# Mutating a minibinder against the ketoreductase nor-1

The target was the aflatoxin biosynthesis ketoreductase nor-1 from Leotiomycetes.

Target sequence: MSGLTYVITGANRGIGKGLLTALITRPNTTIIAAVRDTSAATKSLSSVPVGKDSKIIIVKLDATVDSDPAAAVNELKSKHNITKVDILLSNAGLLDTIAPVLETTPDAVRRHIQVNTIGPLTLIQAFMPLLLASESPKFLVISSTIGSIADMESFQAPFFACGMSKAAVNYLVRKIAFENPKVVSAAFHPGWVQTDMGTTAALGVGLTEAPMTLEASVEGIVKLIDGASLEKTGTFTAVSGDPVPW

Starting binder: MAESVLSPENIERLRKDPEGREAVEAAMQADLLDDPEDIARLRESFVQWLAKNGFLDNDEEAERLRELYRKAI

All structures and binding outcomes described here were predicted by computation, and none was measured.

## Step 1: D35F+L68V

In the starting binder, the first template, loop residue D35 formed a salt bridge with target R36, while L68 in helix 4 grazed target A202 and G204. Where D35F+L68V was made, predicted affinity fell sharply, and the template was kept.

F35 still lay against target R36, V68 made no lasting contact, and binder D34 lost its hydrogen bond to target N12. Removing the arginine's charge partner probably hurt, although neither mutation was tested alone.

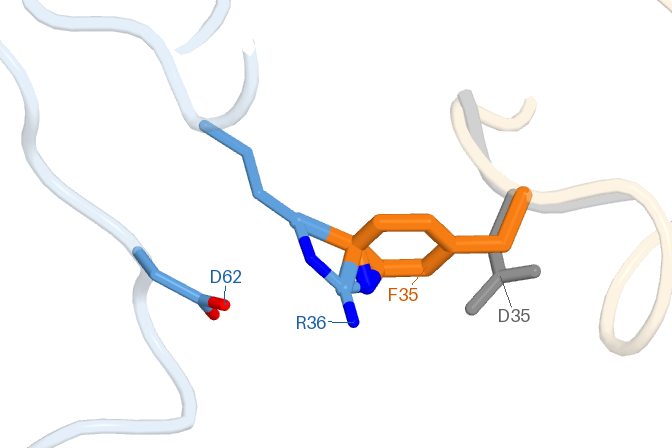
D35F beside target R36 and D62, with the old side chain gray, the new one orange and target residues blue. Here and below, any dashes link polar atoms that lie close in one sampled model; the text goes by what most predictions agree on, which may be fewer bonds.

## Step 2: V5T+A26F+Q29F

Loop residue V5 shared a backbone hydrogen bond with target G204. In helix 2, A26 touched target L95 and F159, while Q29 touched target W192 and hydrogen-bonded to the V193 backbone. With V5T+A26F+Q29F, the modelled complex seemed much more loosely bound, so the mutations were dropped.

F26 reached additional hydrophobic target residues, including I98 and I146, and F29 met L95 and W192, but both hydrogen bonds disappeared. The extra nonpolar contact may not have repaid the loss of polar anchors.

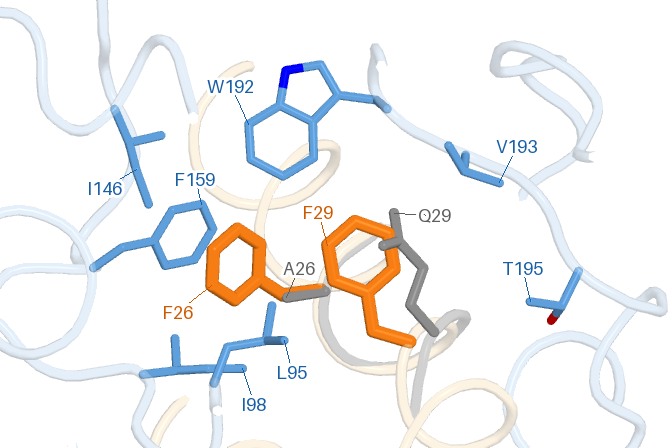
A26F and Q29F among target L95, I98, F159, W192 and V193.

## Step 3: A27V+L33M+L68I

A27 in helix 2 rested on target L203, loop residue L33 rested on target L94, and L68 lay at the interface's edge. For the A27V+L33M+L68I variant, the interface was predicted to bind better, and this became the template.

M33 touched both L94 and L95 of the target, and its backbone hydrogen-bonded to R13. Neighbouring binder D34 gained a salt bridge with target R36, whereas V27 and I68 made only glancing contacts. Flexible methionine plausibly seated the loop better, but the credit belongs to the three mutations together.

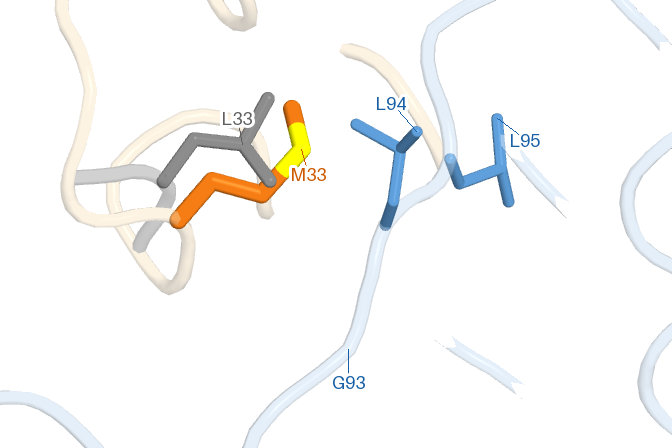
L33M beside target G93, L94 and L95.

## Step 4: M1Q+S4P+K52R

In the binder's opening loop, M1 had no stable contact and S4 brushed target residues 203–206. K52 in helix 3 formed a salt bridge with target E103. Where M1Q+S4P+K52R was made, computed affinity was preserved, and the template stayed.

Q1 remained free, P4 settled against target G206, and R52 lost the salt bridge. Either these peripheral contacts mattered little or their changes cancelled.

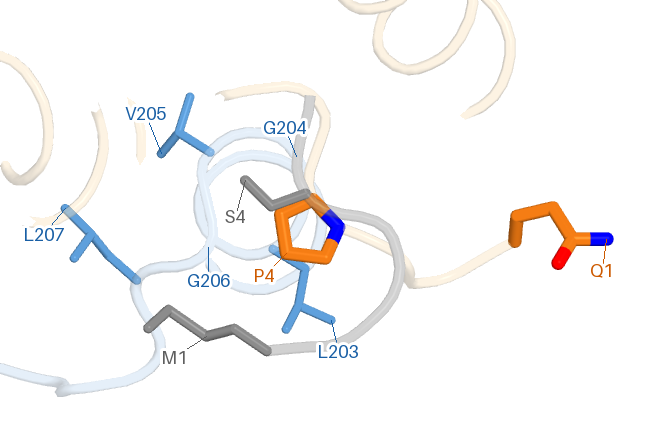
S4P and M1Q with target residues L203 through L207.

## Step 5: I11V+V24F

I11 in helix 1 skimmed target residues 205–207, and V24 in helix 2 touched target L207. With I11V+V24F, the predicted complex seemed more loosely bound, and the pair was discarded.

V11 touched target V205, while F24 spread across target T199, T200, L203, V205 and L207. These added contacts did not explain the decline, though the bulky ring may have strained the target loop.

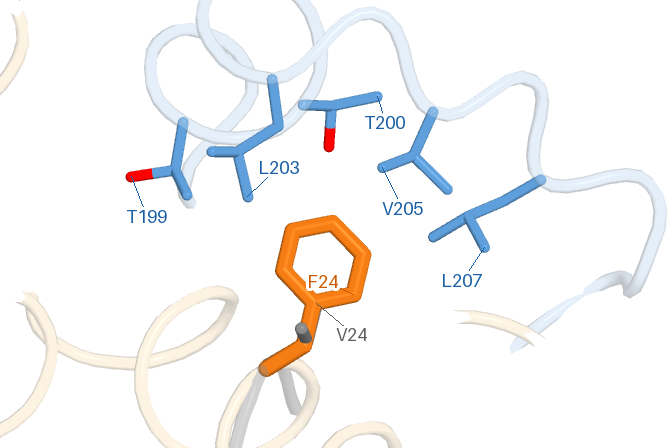
V24F among target T199, T200, L203, V205 and L207.

## Step 6: E25L+M33I+R41I

E25 in helix 2 contacted target W192, M33 covered target L94 and L95, and R41 in helix 3 paired with target D96. For the E25L+M33I+R41I variant, the interface was expected to bind far worse, so the template stood.

L25 touched target W192 and P211 but lost a backbone hydrogen bond to the former. I33 lost contact with both leucines, perhaps because isoleucine is shorter and branches near the backbone. The salt bridges to target D96 and R36 also vanished. Any of these losses could have contributed.

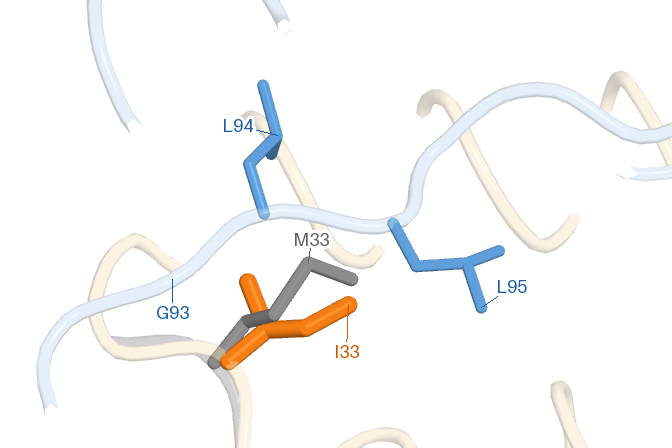
M33I beside target G93, L94 and L95.

## Step 7: S4T+L32A+L42E

S4 made only light contact, but loop residue L32 sat against target G14, I15 and T195, and L42 in helix 3 against target L95, D96 and I98. Where S4T+L32A+L42E was made, predicted affinity dropped steeply, and nothing was carried forward.

T4 gained a hydrogen bond to the target's L203 backbone, but A32 scarcely reached target G14, and E42 touched only target D96. The salt bridge to target R36 broke too. Stripping hydrophobic packing and placing one acid beside another were likely causes.

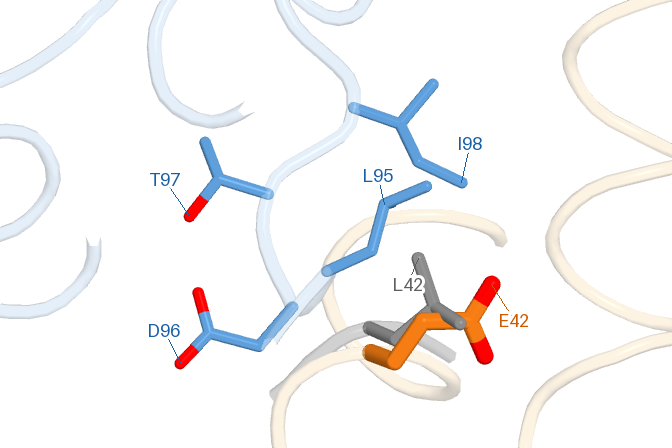
L42E beside target L95, D96, T97 and I98.

## Step 8: E22A+E25M

In helix 2, E22 lay against target A157 and F159, and E25 against target W192. With E22A+E25M, the modelled complex seemed more tightly bound, making this the new template.

A22 kept both contacts. M25 gave up the backbone hydrogen bond but spanned target W192 and L207, and binder R15 gained a hydrogen bond to the target's G206 backbone. This largely nonpolar surface probably suited uncharged side chains, since burying glutamate means stripping away its water. The two mutations' shares were not separated.

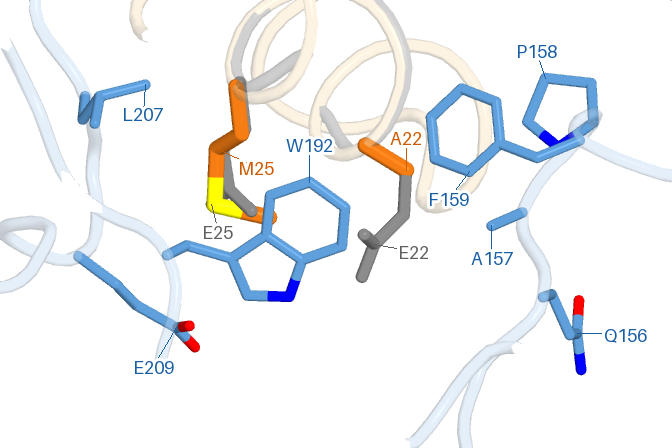
E22A and E25M near target A157, F159, W192 and L207.

## Step 9: E19A+M28Q

In helix 2, E19 touched target Q156 and P158, while M28 touched target Q194, L207 and P211 and hydrogen-bonded through its backbone to T195. For the E19A+M28Q variant, the interface was predicted to bind about as well, leaving the template unchanged.

A19 kept a backbone hydrogen bond with target Q156, which needs no particular side chain. Q28 bonded to the target's E209 backbone, while binder R15 lost its bond to target G206, suggesting an even trade.

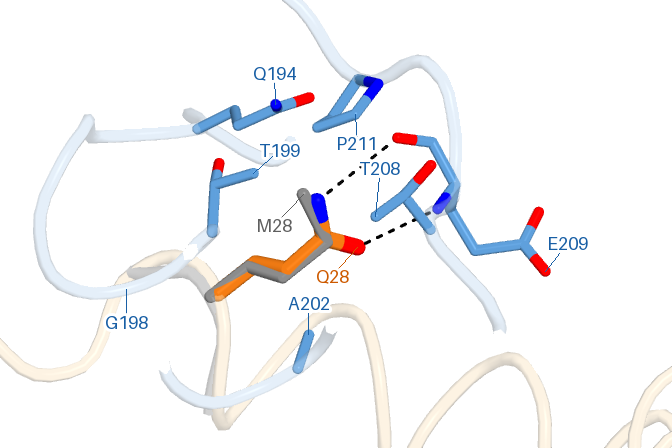
M28Q among target Q194, G198, A202, T208, E209 and P211.

## Step 10: M28Q+Y69M

M28Q was next paired with a mutation of Y69 in helix 4, which hydrogen-bonded to the target's A201 backbone. Where M28Q+Y69M was made, computed affinity held steady, and the template was retained.

Q28 hydrogen-bonded to target T199, E209 and A210, and binder R21 formed a salt bridge with target E209. M69 touched target A201 without the bond. The new polar contacts may merely have replaced bonds to water and those lost elsewhere.

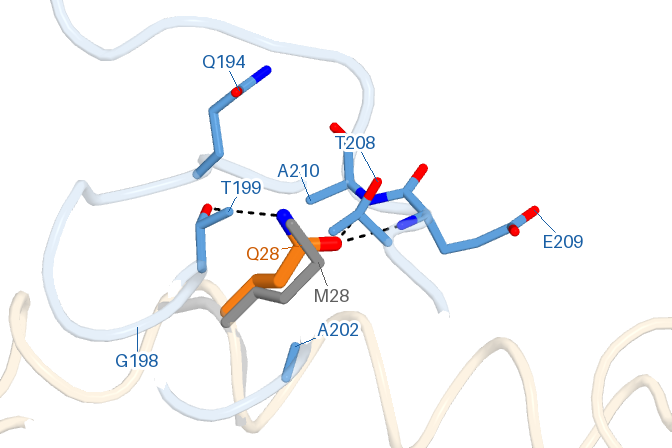
M28Q near target T199, T208, E209 and A210.

## Step 11: D31G+N53R

Loop residue D31 hydrogen-bonded to target R13 and T195, whereas N53 in helix 3 had no persistent partner. With D31G+N53R, the predicted complex seemed about as tightly bound, and neither mutation was adopted.

G31 held both target residues through its backbone, and R53 added a salt bridge with target E103. The backbone apparently did the essential work at position 31.

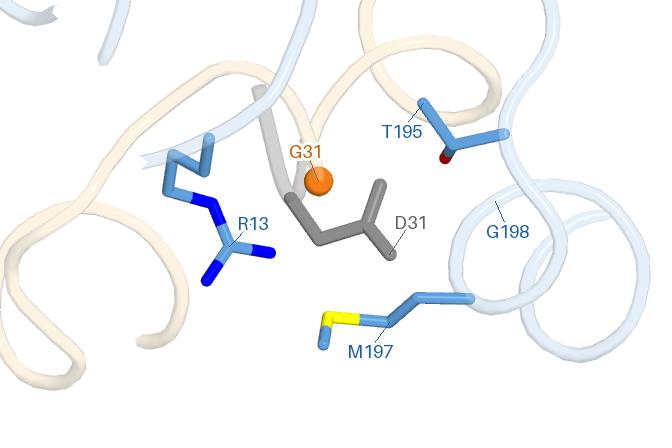
D31G beside target R13, T195, M197 and G198.

## Step 12: I11Q+Q29N+K52R

I11 touched target V205, Q29 engaged target W192 and V193, and K52 paired with target E103. For the I11Q+Q29N+K52R variant, the interface was expected to bind much as before, so the template remained.

Q11 shifted to target G206, and R52 again lost the salt bridge. N29 left target W192 but kept the V193 backbone hydrogen bond, suggesting that a shorter amide could fill that role.

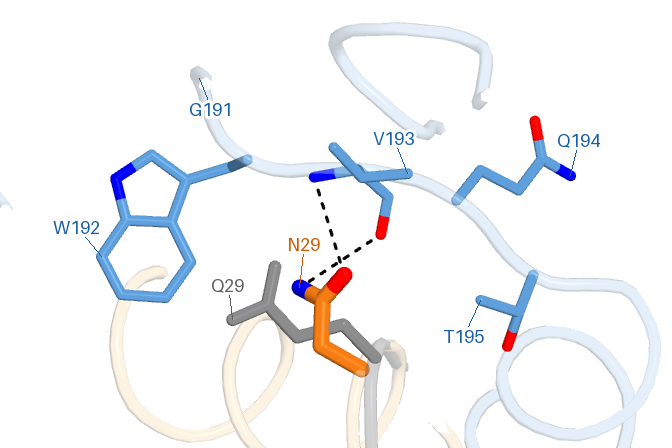
Q29N beside target W192, V193 and Q194.

## Step 13: S4P+D31G

S4 grazed target L203, and the D31 side chain bonded to target T195. Where S4P+D31G was made, predicted affinity was essentially unchanged, as was the template.

P4 only brushed the target, and G31 again made backbone hydrogen bonds to target R13 and T195. This strengthened the inference that the aspartate side chain was dispensable.

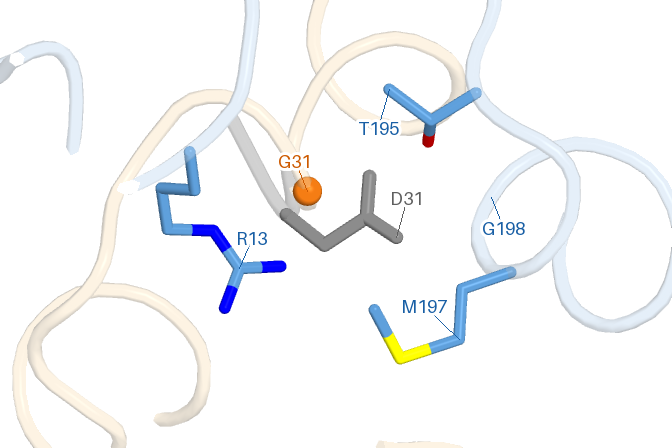
D31G near target R13 and T195.

## Step 14: M28Q+D31G

Binder M28 and D31 both hydrogen-bonded to target T195. With M28Q+D31G, the modelled complex seemed just as tightly bound, and the template was kept.

Both replacements held that threonine through their backbones, which probably explained the tolerance. Q28 also bonded to target E209 and A210, while binder R15 again released target G206.

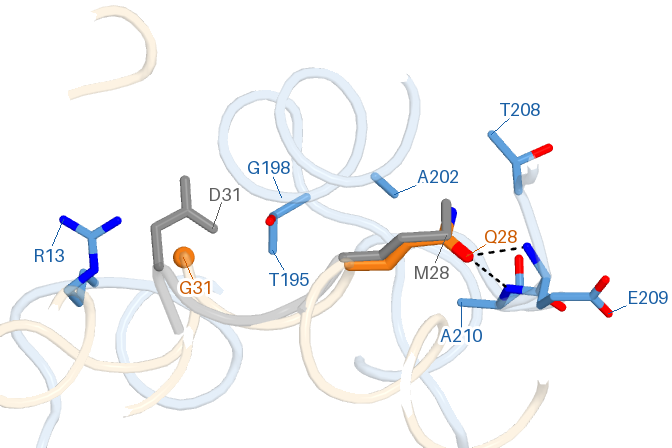
M28Q and D31G with target R13, T195, E209 and A210.

## Step 15: M28Q+Q29N+Y69M

Binder M28, Q29 and Y69 hydrogen-bonded to target T195, V193 and A201, respectively. For the M28Q+Q29N+Y69M variant, the interface was predicted to bind no differently, and the template stood.

Q28 and N29 preserved their bonds, and M69 kept only its packing. Q28 again added bonds to target T199, E209 and A210, apparently an alternative arrangement of similar worth.

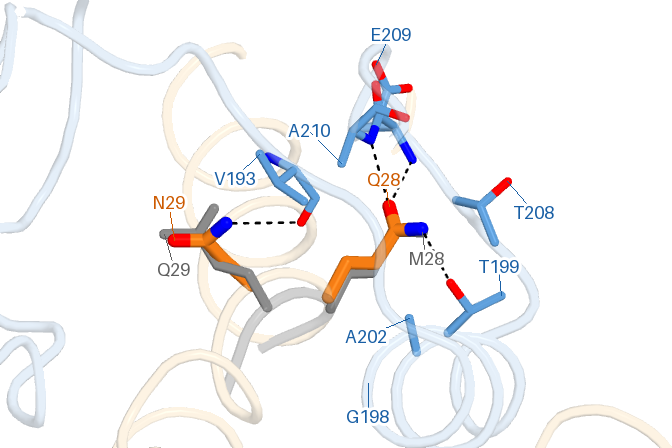
M28Q and Q29N with target V193, T199, E209 and A210.

## The resulting design and its lessons

The best design was the template from step 8, carrying E22A+E25M+A27V+L33M+L68I. It was predicted to bind far better than the starting binder, with a confidently modelled interface.

Final binder: MAESVLSPENIERLRKDPEGRAAVMAVMQADLMDDPEDIARLRESFVQWLAKNGFLDNDEEAERLREIYRKAI

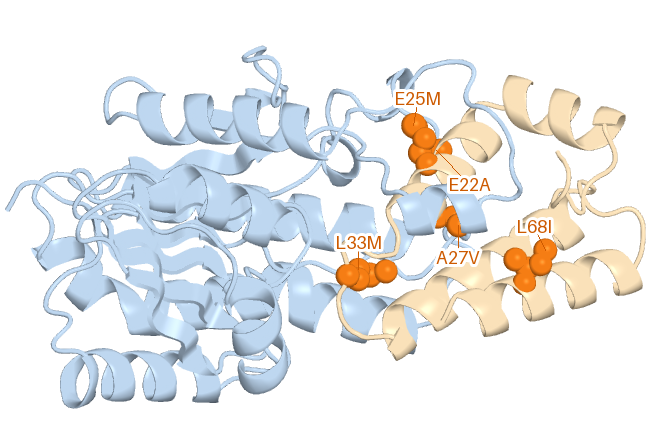
The whole final complex, with the target pale blue, the binder pale orange and side chains that differ from the start as orange spheres.

The predictions favored modest or flexible nonpolar side chains on binder helix 2: alanines at 22 and 26 against target F159, and methionine at 25 against target W192 and L207. They also favored an amide at 29 for the target's V193 backbone, leucine at 32 near target G14, and methionine at 33 and leucine at 42 on the target's L94–I98 loop. The preferred design kept salt bridges from binder D34 to target R36 and from binder R41 to target D96. Binder positions 19, 28 and 31 tolerated replacements that preserved backbone bonding.

The predictions disfavored variants with phenylalanine at binder positions 24, 26, 29 or 35, alanine at 32, isoleucine at 33 or 41, or glutamate at 42, although each was tested only alongside other mutations. Overall, they rewarded matching the local chemistry more reliably than adding contacts.